# Substitutions in an antibody Fv against a bacterial DUF86 protein

The target is a bacterial DUF86 domain-containing protein: MRHNHLVCVEDAIHACELILQFTLGMRDSDYYKDVKTKAAVERQFEIIGEALNRIKKIDISLLERIDNWEEIIGFRNVIAHGYDIVEDEIVWEAINKDIPVLLNQLNELLDC

The starting binder is an antibody Fv with a heavy and a light chain: VH: QVQLQESGPGLVKPSETLSLTCTVSGFSLRHLFFHWVRQAPGKGLEWLGVINSLEKSDYNTPFTSRLTISVDTSKNQFSLKLSSVTAADTAVYYCARSRATDLDHWGQGTLVTVSS VL: EIVLTQSPDFQSVTPKEKVTITCRASQSVNKLLHWYQQKPDQSPKLLIKHATSLQSGIPSRFSGSGSGTDFTLTINSLEAEDAATYYCQQGNDFPLTFGQGTKLEIK

Predicted complex (target, then binder):
Amino acid sequence: MRHNHLVCVEDAIHACELILQFTLGMRDSDYYKDVKTKAAVERQFEIIGEALNRIKKIDISLLERIDNWEEIIGFRNVIAHGYDIVEDEIVWEAINKDIPVLLNQLNELLDC
Amino acid sequence: QVQLQESGPGLVKPSETLSLTCTVSGFSLRHLFFHWVRQAPGKGLEWLGVINSLEKSDYNTPFTSRLTISVDTSKNQFSLKLSSVTAADTAVYYCARSRATDLDHWGQGTLVTVSS
Amino acid sequence: EIVLTQSPDFQSVTPKEKVTITCRASQSVNKLLHWYQQKPDQSPKLLIKHATSLQSGIPSRFSGSGSGTDFTLTINSLEAEDAATYYCQQGNDFPLTFGQGTKLEIK
Repeated sequence: MRHNHLVCVEDAIHACELILQFTLGMRDSDYYKDVKTKAAVERQFEIIGEALNRIKKIDISLLERIDNWEEIIGFRNVIAHGYDIVEDEIVWEAINKDIPVLLNQLNELLDC
Repeated sequence: QVQLQESGPGLVKPSETLSLTCTVSGFSLRHLFFHWVRQAPGKGLEWLGVINSLEKSDYNTPFTSRLTISVDTSKNQFSLKLSSVTAADTAVYYCARSRATDLDHWGQGTLVTVSS
Repeated sequence: EIVLTQSPDFQSVTPKEKVTITCRASQSVNKLLHWYQQKPDQSPKLLIKHATSLQSGIPSRFSGSGSGTDFTLTINSLEAEDAATYYCQQGNDFPLTFGQGTKLEIK
């Protein structure tokens, strides 16, 4: 098993975990007005996309177990270029619906 | 291996504060969520609240005025304080952990009886 | 808060039969639905996470299906040791909530 893809998986796991740690106890209205937390979360989404893109370059078959990995890699465009309210709602939805599922799928890749 | 162990008094008088500690071993508290769940005798499971190592927390609505969950990362412990207890608070109390919201490891549980 | 309703509350079952337990959510929980087994005088044990993912160490006769509001736990070829109470739990919204439980007994 190649160590380079395991490092990428671990980086993505860590970023997912940080997103969930930062947003615990928030409502959507709390998130929309918390500039510091939004910036931190957005950085973690960029790290996730970068990590998955590196996994793709190493061995794309590893991504078979990750739902919507193409959309996740491209998610930073949604973050960087939308209006604040629309972008915030999309990011908030991804935090709550997609990140927990992704984290589970990434942990399964580690065979932990 | 991940292990969770509840500790605290098994008997608490009405109107006093129930205080429990969960000791975690085998992993750092970082990046995990630590929950309290209780079960009254013969009843179902009731989620009480959650905390993480950043001291962010969330509580079940009926408990927001009486419940405090805290964490001491230097001791690998998190704790529960439930004030103004009544007989309705008699239950087995579990600590549990999650990576997200699936409670994948549980303590053995400790019975707390509220009685004069 | 999201209410989870399990069906049935109680079922008496024969070994080697297929058993199905349902969980209905009052609003969508997407795939963030987990199943637990609790034997008498024991802690709950995670069986299925994220609706369909079998937890490590759990026998393959257990499976989960569903998304949104309707979820099913299936036990293919019931074993005597599967006599327990089963709970669903949603992780989509805080507060986290459990179903009322389904007790399986062996005939």

The site has two parts. The heavy chain covers a target helix carrying H14, E17, L20, Q21 and F22, along with L24 and G25 in the loop that follows. The light chain also reaches target L24, and meets a second helical stretch at target P100 and N104. Residues are numbered sequentially along each chain.

All structures and binding effects described here are computed, not measured. Each variant is made from and compared with the best design so far, called the template.

## What does heavy V50P do?

The calculation strongly disfavors it. Heavy V50, in CDR-H2, rests against target L24, and with proline there the antibody has no reliable placement. Proline restricts the backbone and removes its amide hydrogen, so it may distort the structure supporting this contact.

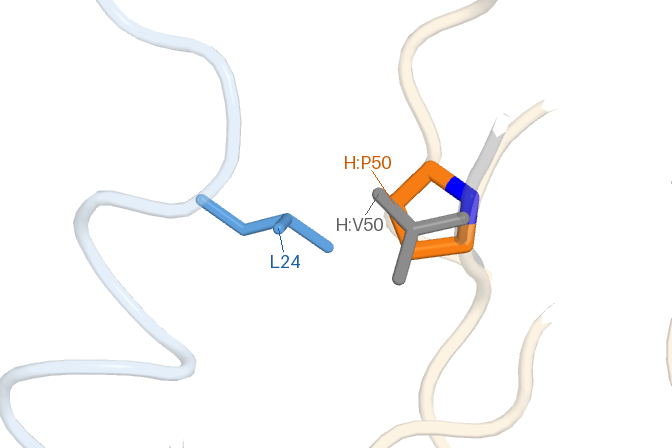
Heavy V50P beside target L24, with the old side chain in gray, the new one in orange and the target in blue. Only one of the repeated predictions is pictured each time, with dashes for its possible hydrogen bonds; the text follows the consensus of the predictions, so the two can differ.

## How does heavy L32T fare?

It is disfavored. Heavy L32, in CDR-H1, hydrogen-bonds to target Q21 through its backbone, whereas threonine only grazes that residue. Threonine has the same backbone atoms, so its shorter, beta-branched side chain probably changes how the loop presents them.

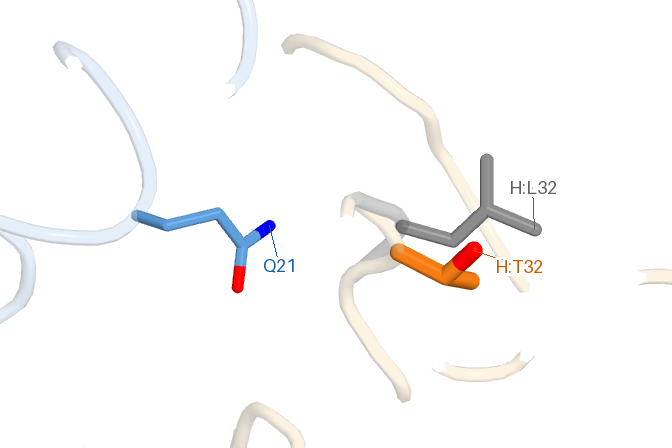
Heavy L32T next to target Q21.

## What happens with heavy R99K + L103F?

The pair is strongly disfavored. In CDR-H3, heavy R99 forms a salt bridge with target E17, while heavy L103 has no consistent target contact. The variant cannot be placed with confidence. Lysine keeps the charge but has less reach, and phenylalanine might crowd the base of the loop, so either could be responsible.

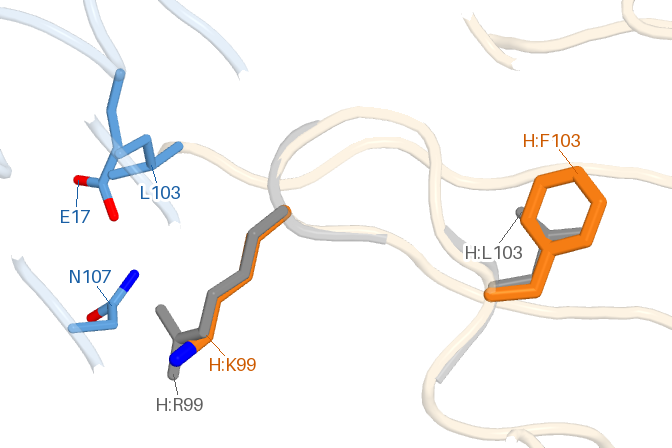
Heavy R99K + L103F with target E17, L103 and N107.

## What is the effect of light F94L?

The calculation disfavors it. Light F94, in CDR-L3, lies against target L24, while leucine only brushes target L24 and G25. The smaller side chain seems to give up the ring's packing without offering anything in return.

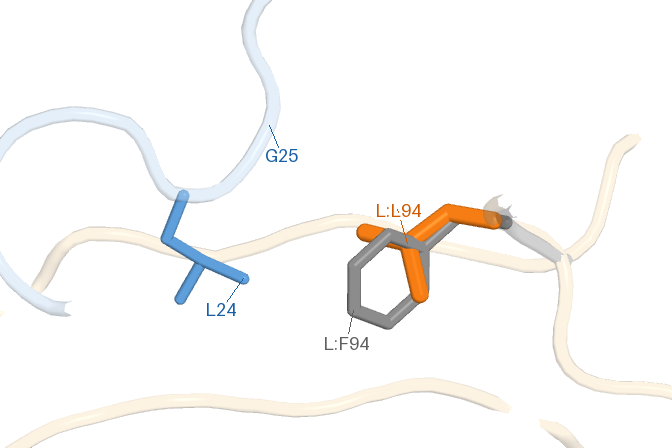
Light F94L near target L24 and G25.

## How does heavy H31A + K56F compare?

It is disfavored by a wide margin. Heavy H31, in CDR-H1, touches and hydrogen-bonds to target H14 and E17, and heavy K56, in CDR-H2, lies along target F22 and L24. No dependable complex emerges after the change. Alanine cannot make histidine's side-chain hydrogen bonds, and a rigid ring may fit poorly where flexible lysine sat, but the two effects are not separated.

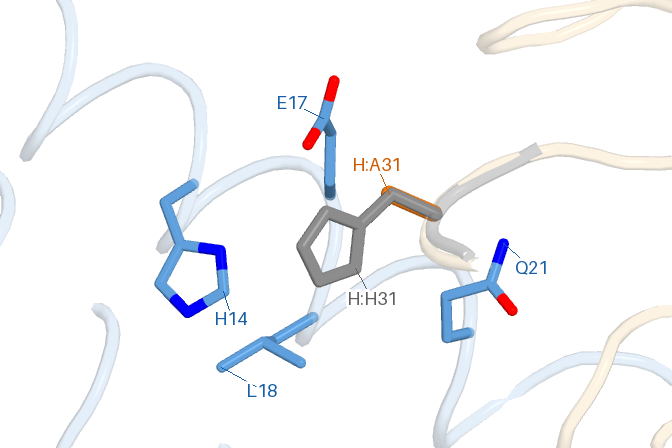
Heavy H31A, with the variant laid onto the template's pose, beside target H14, E17, L18 and Q21.

## What about heavy H31N + F33V?

The calculation strongly disfavors this pair. Alongside the polar contacts of heavy H31, CDR-H1 uses heavy F33 to cover target L20, Q21 and L24. With both side chains shortened, the antibody's position becomes uncertain. Valine probably cannot span that patch, though the loss of histidine may matter too.

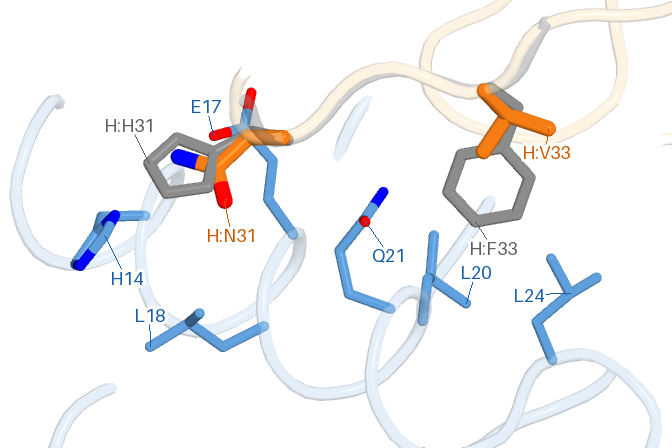
Heavy H31N + F33V, laid onto the template's pose, with target H14, E17, L20, Q21 and L24.

## Where does heavy H31R + R99I land?

It is disfavored. Heavy R31 still touches target H14 and E17, exchanging histidine's hydrogen bonds for a salt bridge to E17. Heavy I99 loses the original bridge to that glutamate and leans on target L103 instead. Together, the relocated charge and new nonpolar contact apparently fail to repay what is lost.

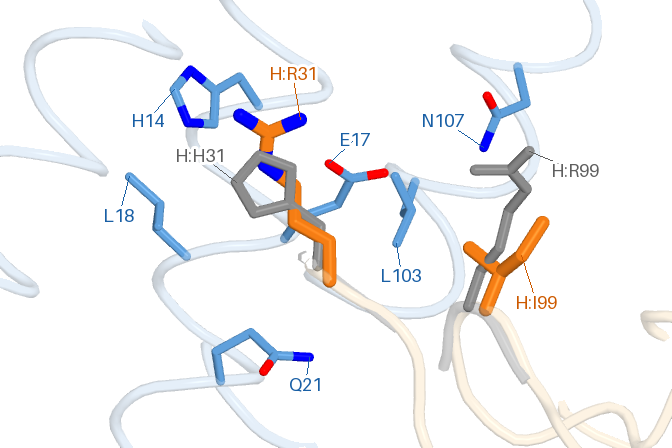
Heavy H31R + R99I among target H14, E17, Q21, L103 and N107.

## What does light S53V change?

This substitution is heavily disfavored. Light S53, in CDR-L2, hydrogen-bonds to target N104, and the valine variant has no trustworthy placement. Valine removes the hydroxyl and adds nonpolar bulk beside an amide, which is likely a poor match for this polar spot.

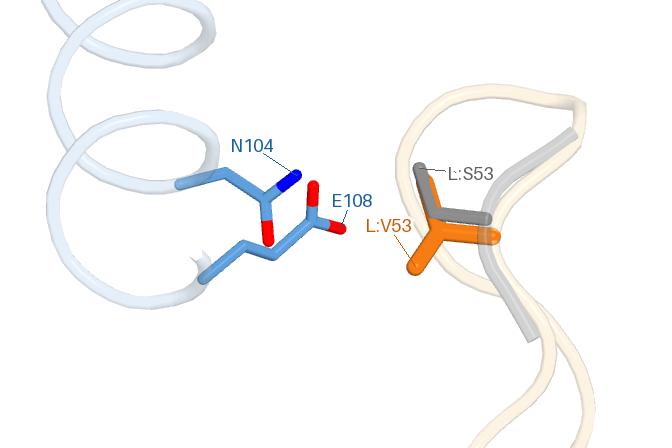
Light S53V facing target N104 and E108.

## What does heavy H31R do alone?

The calculation is about indifferent, so the template stays. Arginine keeps the packing against target H14 and E17, and replaces histidine's hydrogen bonds with a salt bridge to E17 and a backbone hydrogen bond to target Q21. This looks like an even trade, pointing to heavy R99I as the likely liability in the earlier pair.

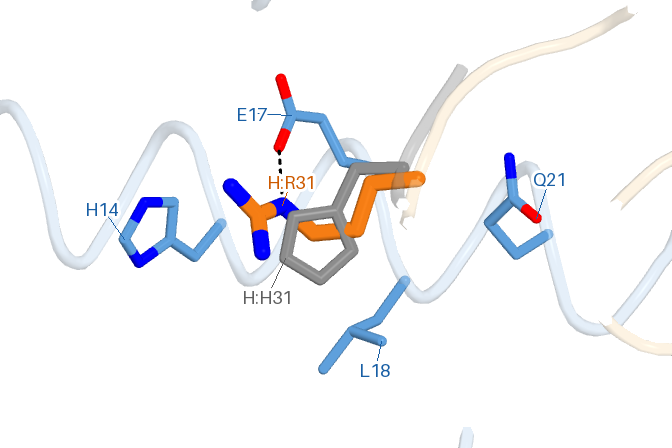
Heavy H31R with target H14, E17, L18 and Q21.

## How does light N92A fare?

It is favored and becomes the template. Light N92, in CDR-L3, has no stable target contact, and alanine only skims target N96 and K97. The gains appear nearby: light K31 forms a salt bridge with target D67, and light L32 now meets target K97 and V101. Trimming an unengaged polar side chain may let CDR-L1 settle closer.

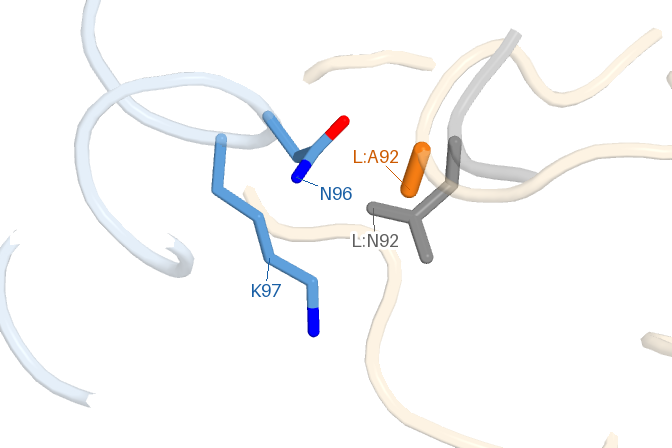
Light N92A near target N96 and K97.

## What happens with heavy F33Y?

The calculation strongly disfavors it. Heavy F33 sits against target L20, Q21 and L24, but with tyrosine the complex is no longer reliably predicted. The only addition is a hydroxyl, which suggests that this largely nonpolar patch lacks either room or a hydrogen-bond partner for it.

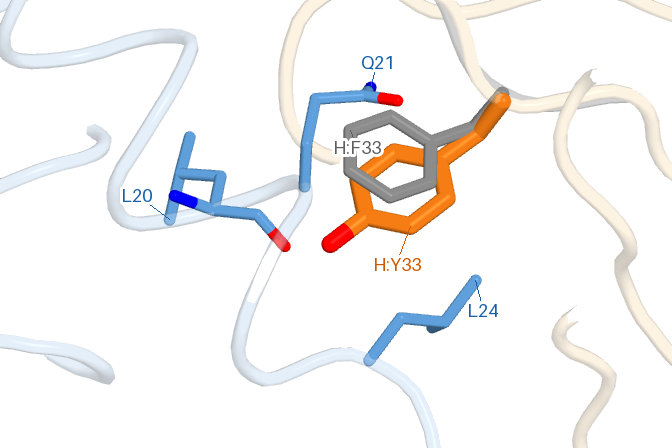
Heavy F33Y, laid onto the template's pose, beside target L20, Q21 and L24.

## What is the effect of heavy R30E + light N30H?

The pair is favored, and both substitutions are carried forward. Heavy position 30, in CDR-H1, has no lasting target contact with either side chain. In CDR-L1, light N30 hydrogen-bonds to the backbone of target K97, whereas histidine packs against that residue. Light A92 also closes onto target K97, while light K31 loses its bridge to target D67.

Closer packing around the lysine is one plausible explanation. The heavy-chain charge reversal could also act at a distance, so neither substitution can take the credit alone.

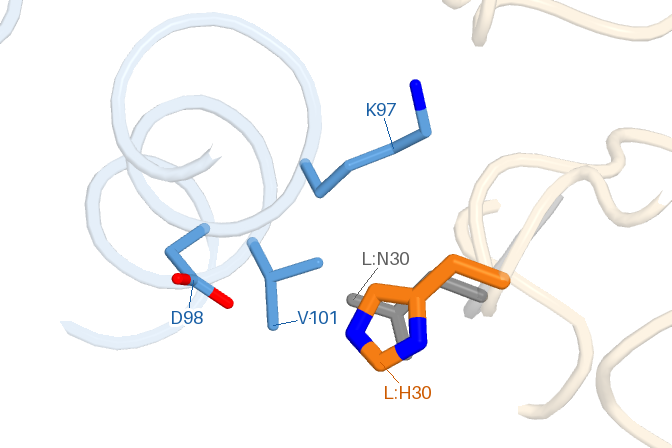
Light N30H with target K97, D98 and V101.

## How does light L32I compare?

It is neither favored nor disfavored, and the template keeps leucine. Both side chains at this CDR-L1 position rest on target K97 and P100. They share size and nonpolar character, and the surface seems to tolerate either branching pattern.

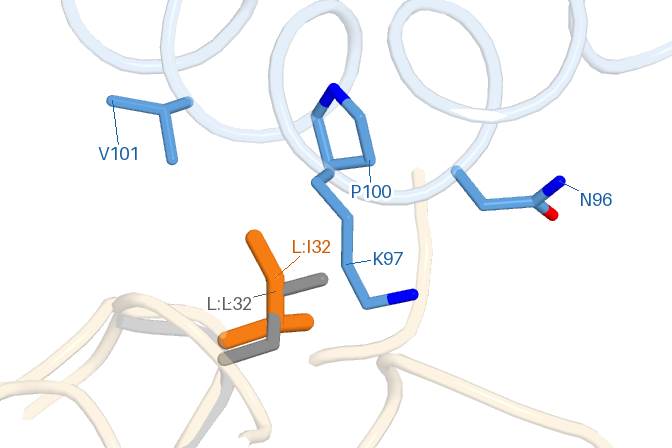
Light L32I beside target N96, K97, P100 and V101.

## What about heavy A100K + light K31T?

This variant is strongly disfavored. Heavy A100, in CDR-H3, sits against target P100, while light K31, in CDR-L1, only grazes target V101. Changing both leaves the binding mode unresolved. A long, charged lysine may not fit where a methyl group meets proline, although a cost from light K31T cannot be excluded.

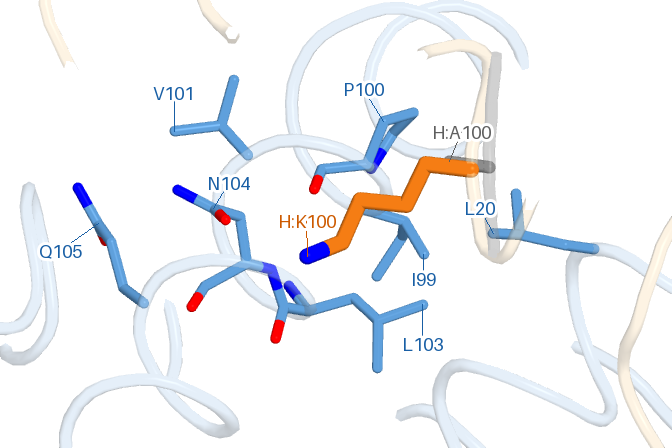
Heavy A100K, with the variant laid onto the template's pose, among target L20, P100, V101, L103 and N104.

## What does light A92D do?

The calculation disfavors it by a large margin. Aspartate keeps alanine's packing against target K97 and adds a salt bridge and a backbone hydrogen bond to it, so the contacts do not explain the result. One possibility is that stripping water from the carboxylate costs more than these interactions return.

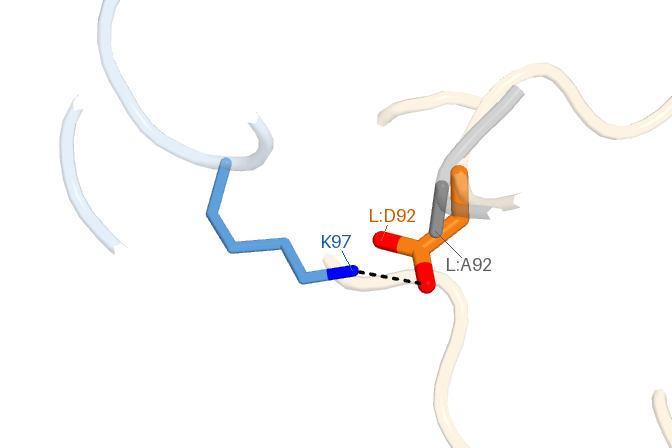
Light A92D next to target K97.

## Where does light F94K land?

It is favored and joins the template. Phenylalanine lies against target L24, whereas lysine hardly reaches it, so direct contacts do not account for the gain. Leucine also loosened this contact, on an earlier template, and was disfavored. Lysine's charge or its ease in water may therefore be what helps.

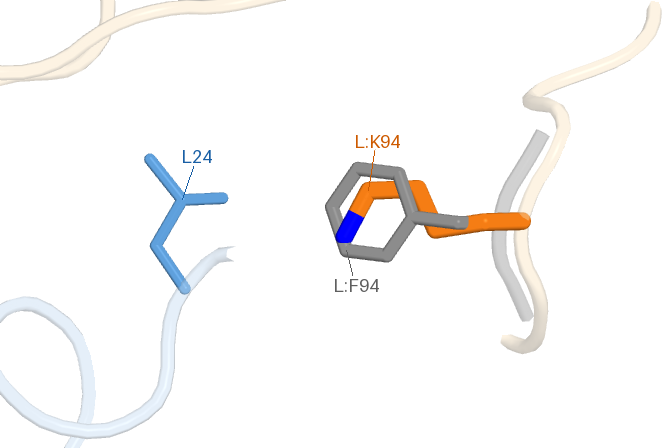
Light F94K near target L24.

## How does heavy H31R fare on this template?

Again the calculation has no clear preference, and histidine stays. Here heavy H31 simply rests on target E17. Arginine touches target H14, E17 and Q21 and forms a salt bridge with E17, while heavy R99 regains its own bridge to that residue. The extra contacts bring no evident gain in predicted binding.

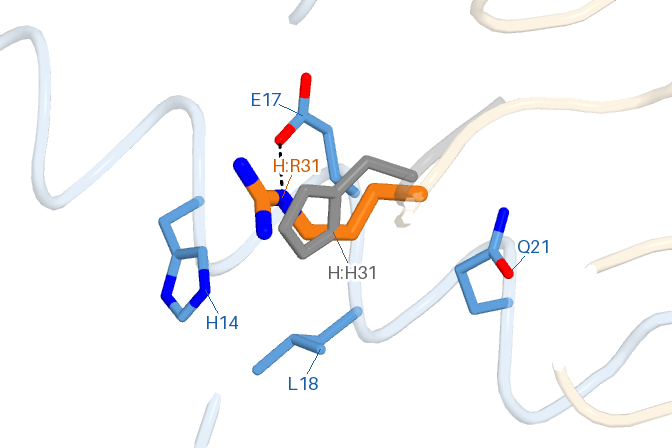
Heavy H31R alongside target H14, E17, L18 and Q21.

## What happens with heavy N52D?

It is strongly disfavored. Heavy N52, in CDR-H2, hydrogen-bonds to the backbone and side chain of target Q21 and packs against target Q21 and L24. Aspartate holds none of these contacts. The losses spread: heavy L32 gives up its bond to target Q21, heavy V50 leaves target L24, and heavy L54 leaves target F22.

Aspartate has nearly the same shape as asparagine, but its charged side chain cannot donate a hydrogen bond. That donor probably helps anchor the surrounding interface.

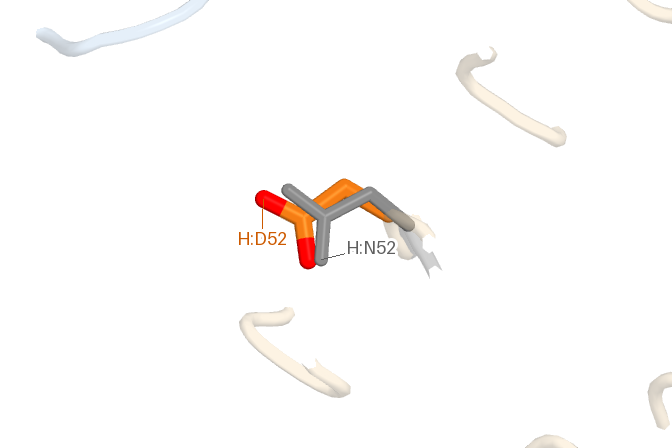
Heavy N52D, with the old binder laid onto the new pose and no target residue close enough to be drawn.

## The design with heavy R30E + light N30H + light N92A + light F94K

This combination is the best of the series. The calculation strongly favors it over the start, and its interface is predicted with confidence.

Its sequences are: VH: QVQLQESGPGLVKPSETLSLTCTVSGFSLEHLFFHWVRQAPGKGLEWLGVINSLEKSDYNTPFTSRLTISVDTSKNQFSLKLSSVTAADTAVYYCARSRATDLDHWGQGTLVTVSS VL: EIVLTQSPDFQSVTPKEKVTITCRASQSVHKLLHWYQQKPDQSPKLLIKHATSLQSGIPSRFSGSGSGTDFTLTINSLEAEDAATYYCQQGADKPLTFGQGTKLEIK

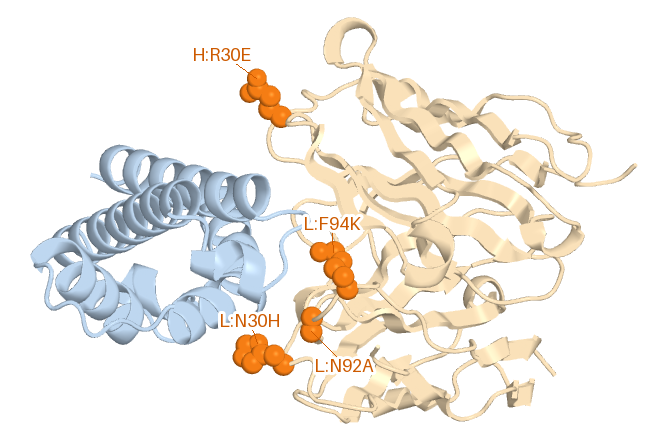
The whole final complex, with the target in pale blue, the binder in pale orange and side chains that differ from the start as orange spheres.

## What this target wants from a binder

Around target Q21 and L24, the predictions favor precise chemistry: an amide at heavy N52, a ring without a hydroxyl at heavy F33, and leucine at heavy 32, whose backbone bonds to Q21. Heavy V50, L54, K56 and D58 complete the packing from target Q21 to G25. Near target E17, heavy 31 accepts histidine or arginine. Heavy R99 appears worth keeping, although its salt bridge is absent from the final model.

Along target K97 to E108, the predictions favor close, mostly uncharged packing. Light H30, light A92 and leucine or isoleucine at light 32 gather around K97, heavy A100 and light H50 meet P100, and the hydroxyl-bearing light S53 bonds to N104 and E108. Lysine is preferred at light 94 despite little contact, while heavy E30 is supported only in combination with light H30.

The calculation argues against proline at heavy 50, threonine at heavy 32, tyrosine at heavy 33, valine at light 53, leucine at light 94, and aspartate at heavy 52 or light 92. A large, charged residue at heavy 100 is also suspect. On this target, an added salt bridge is not enough reason to expect better binding.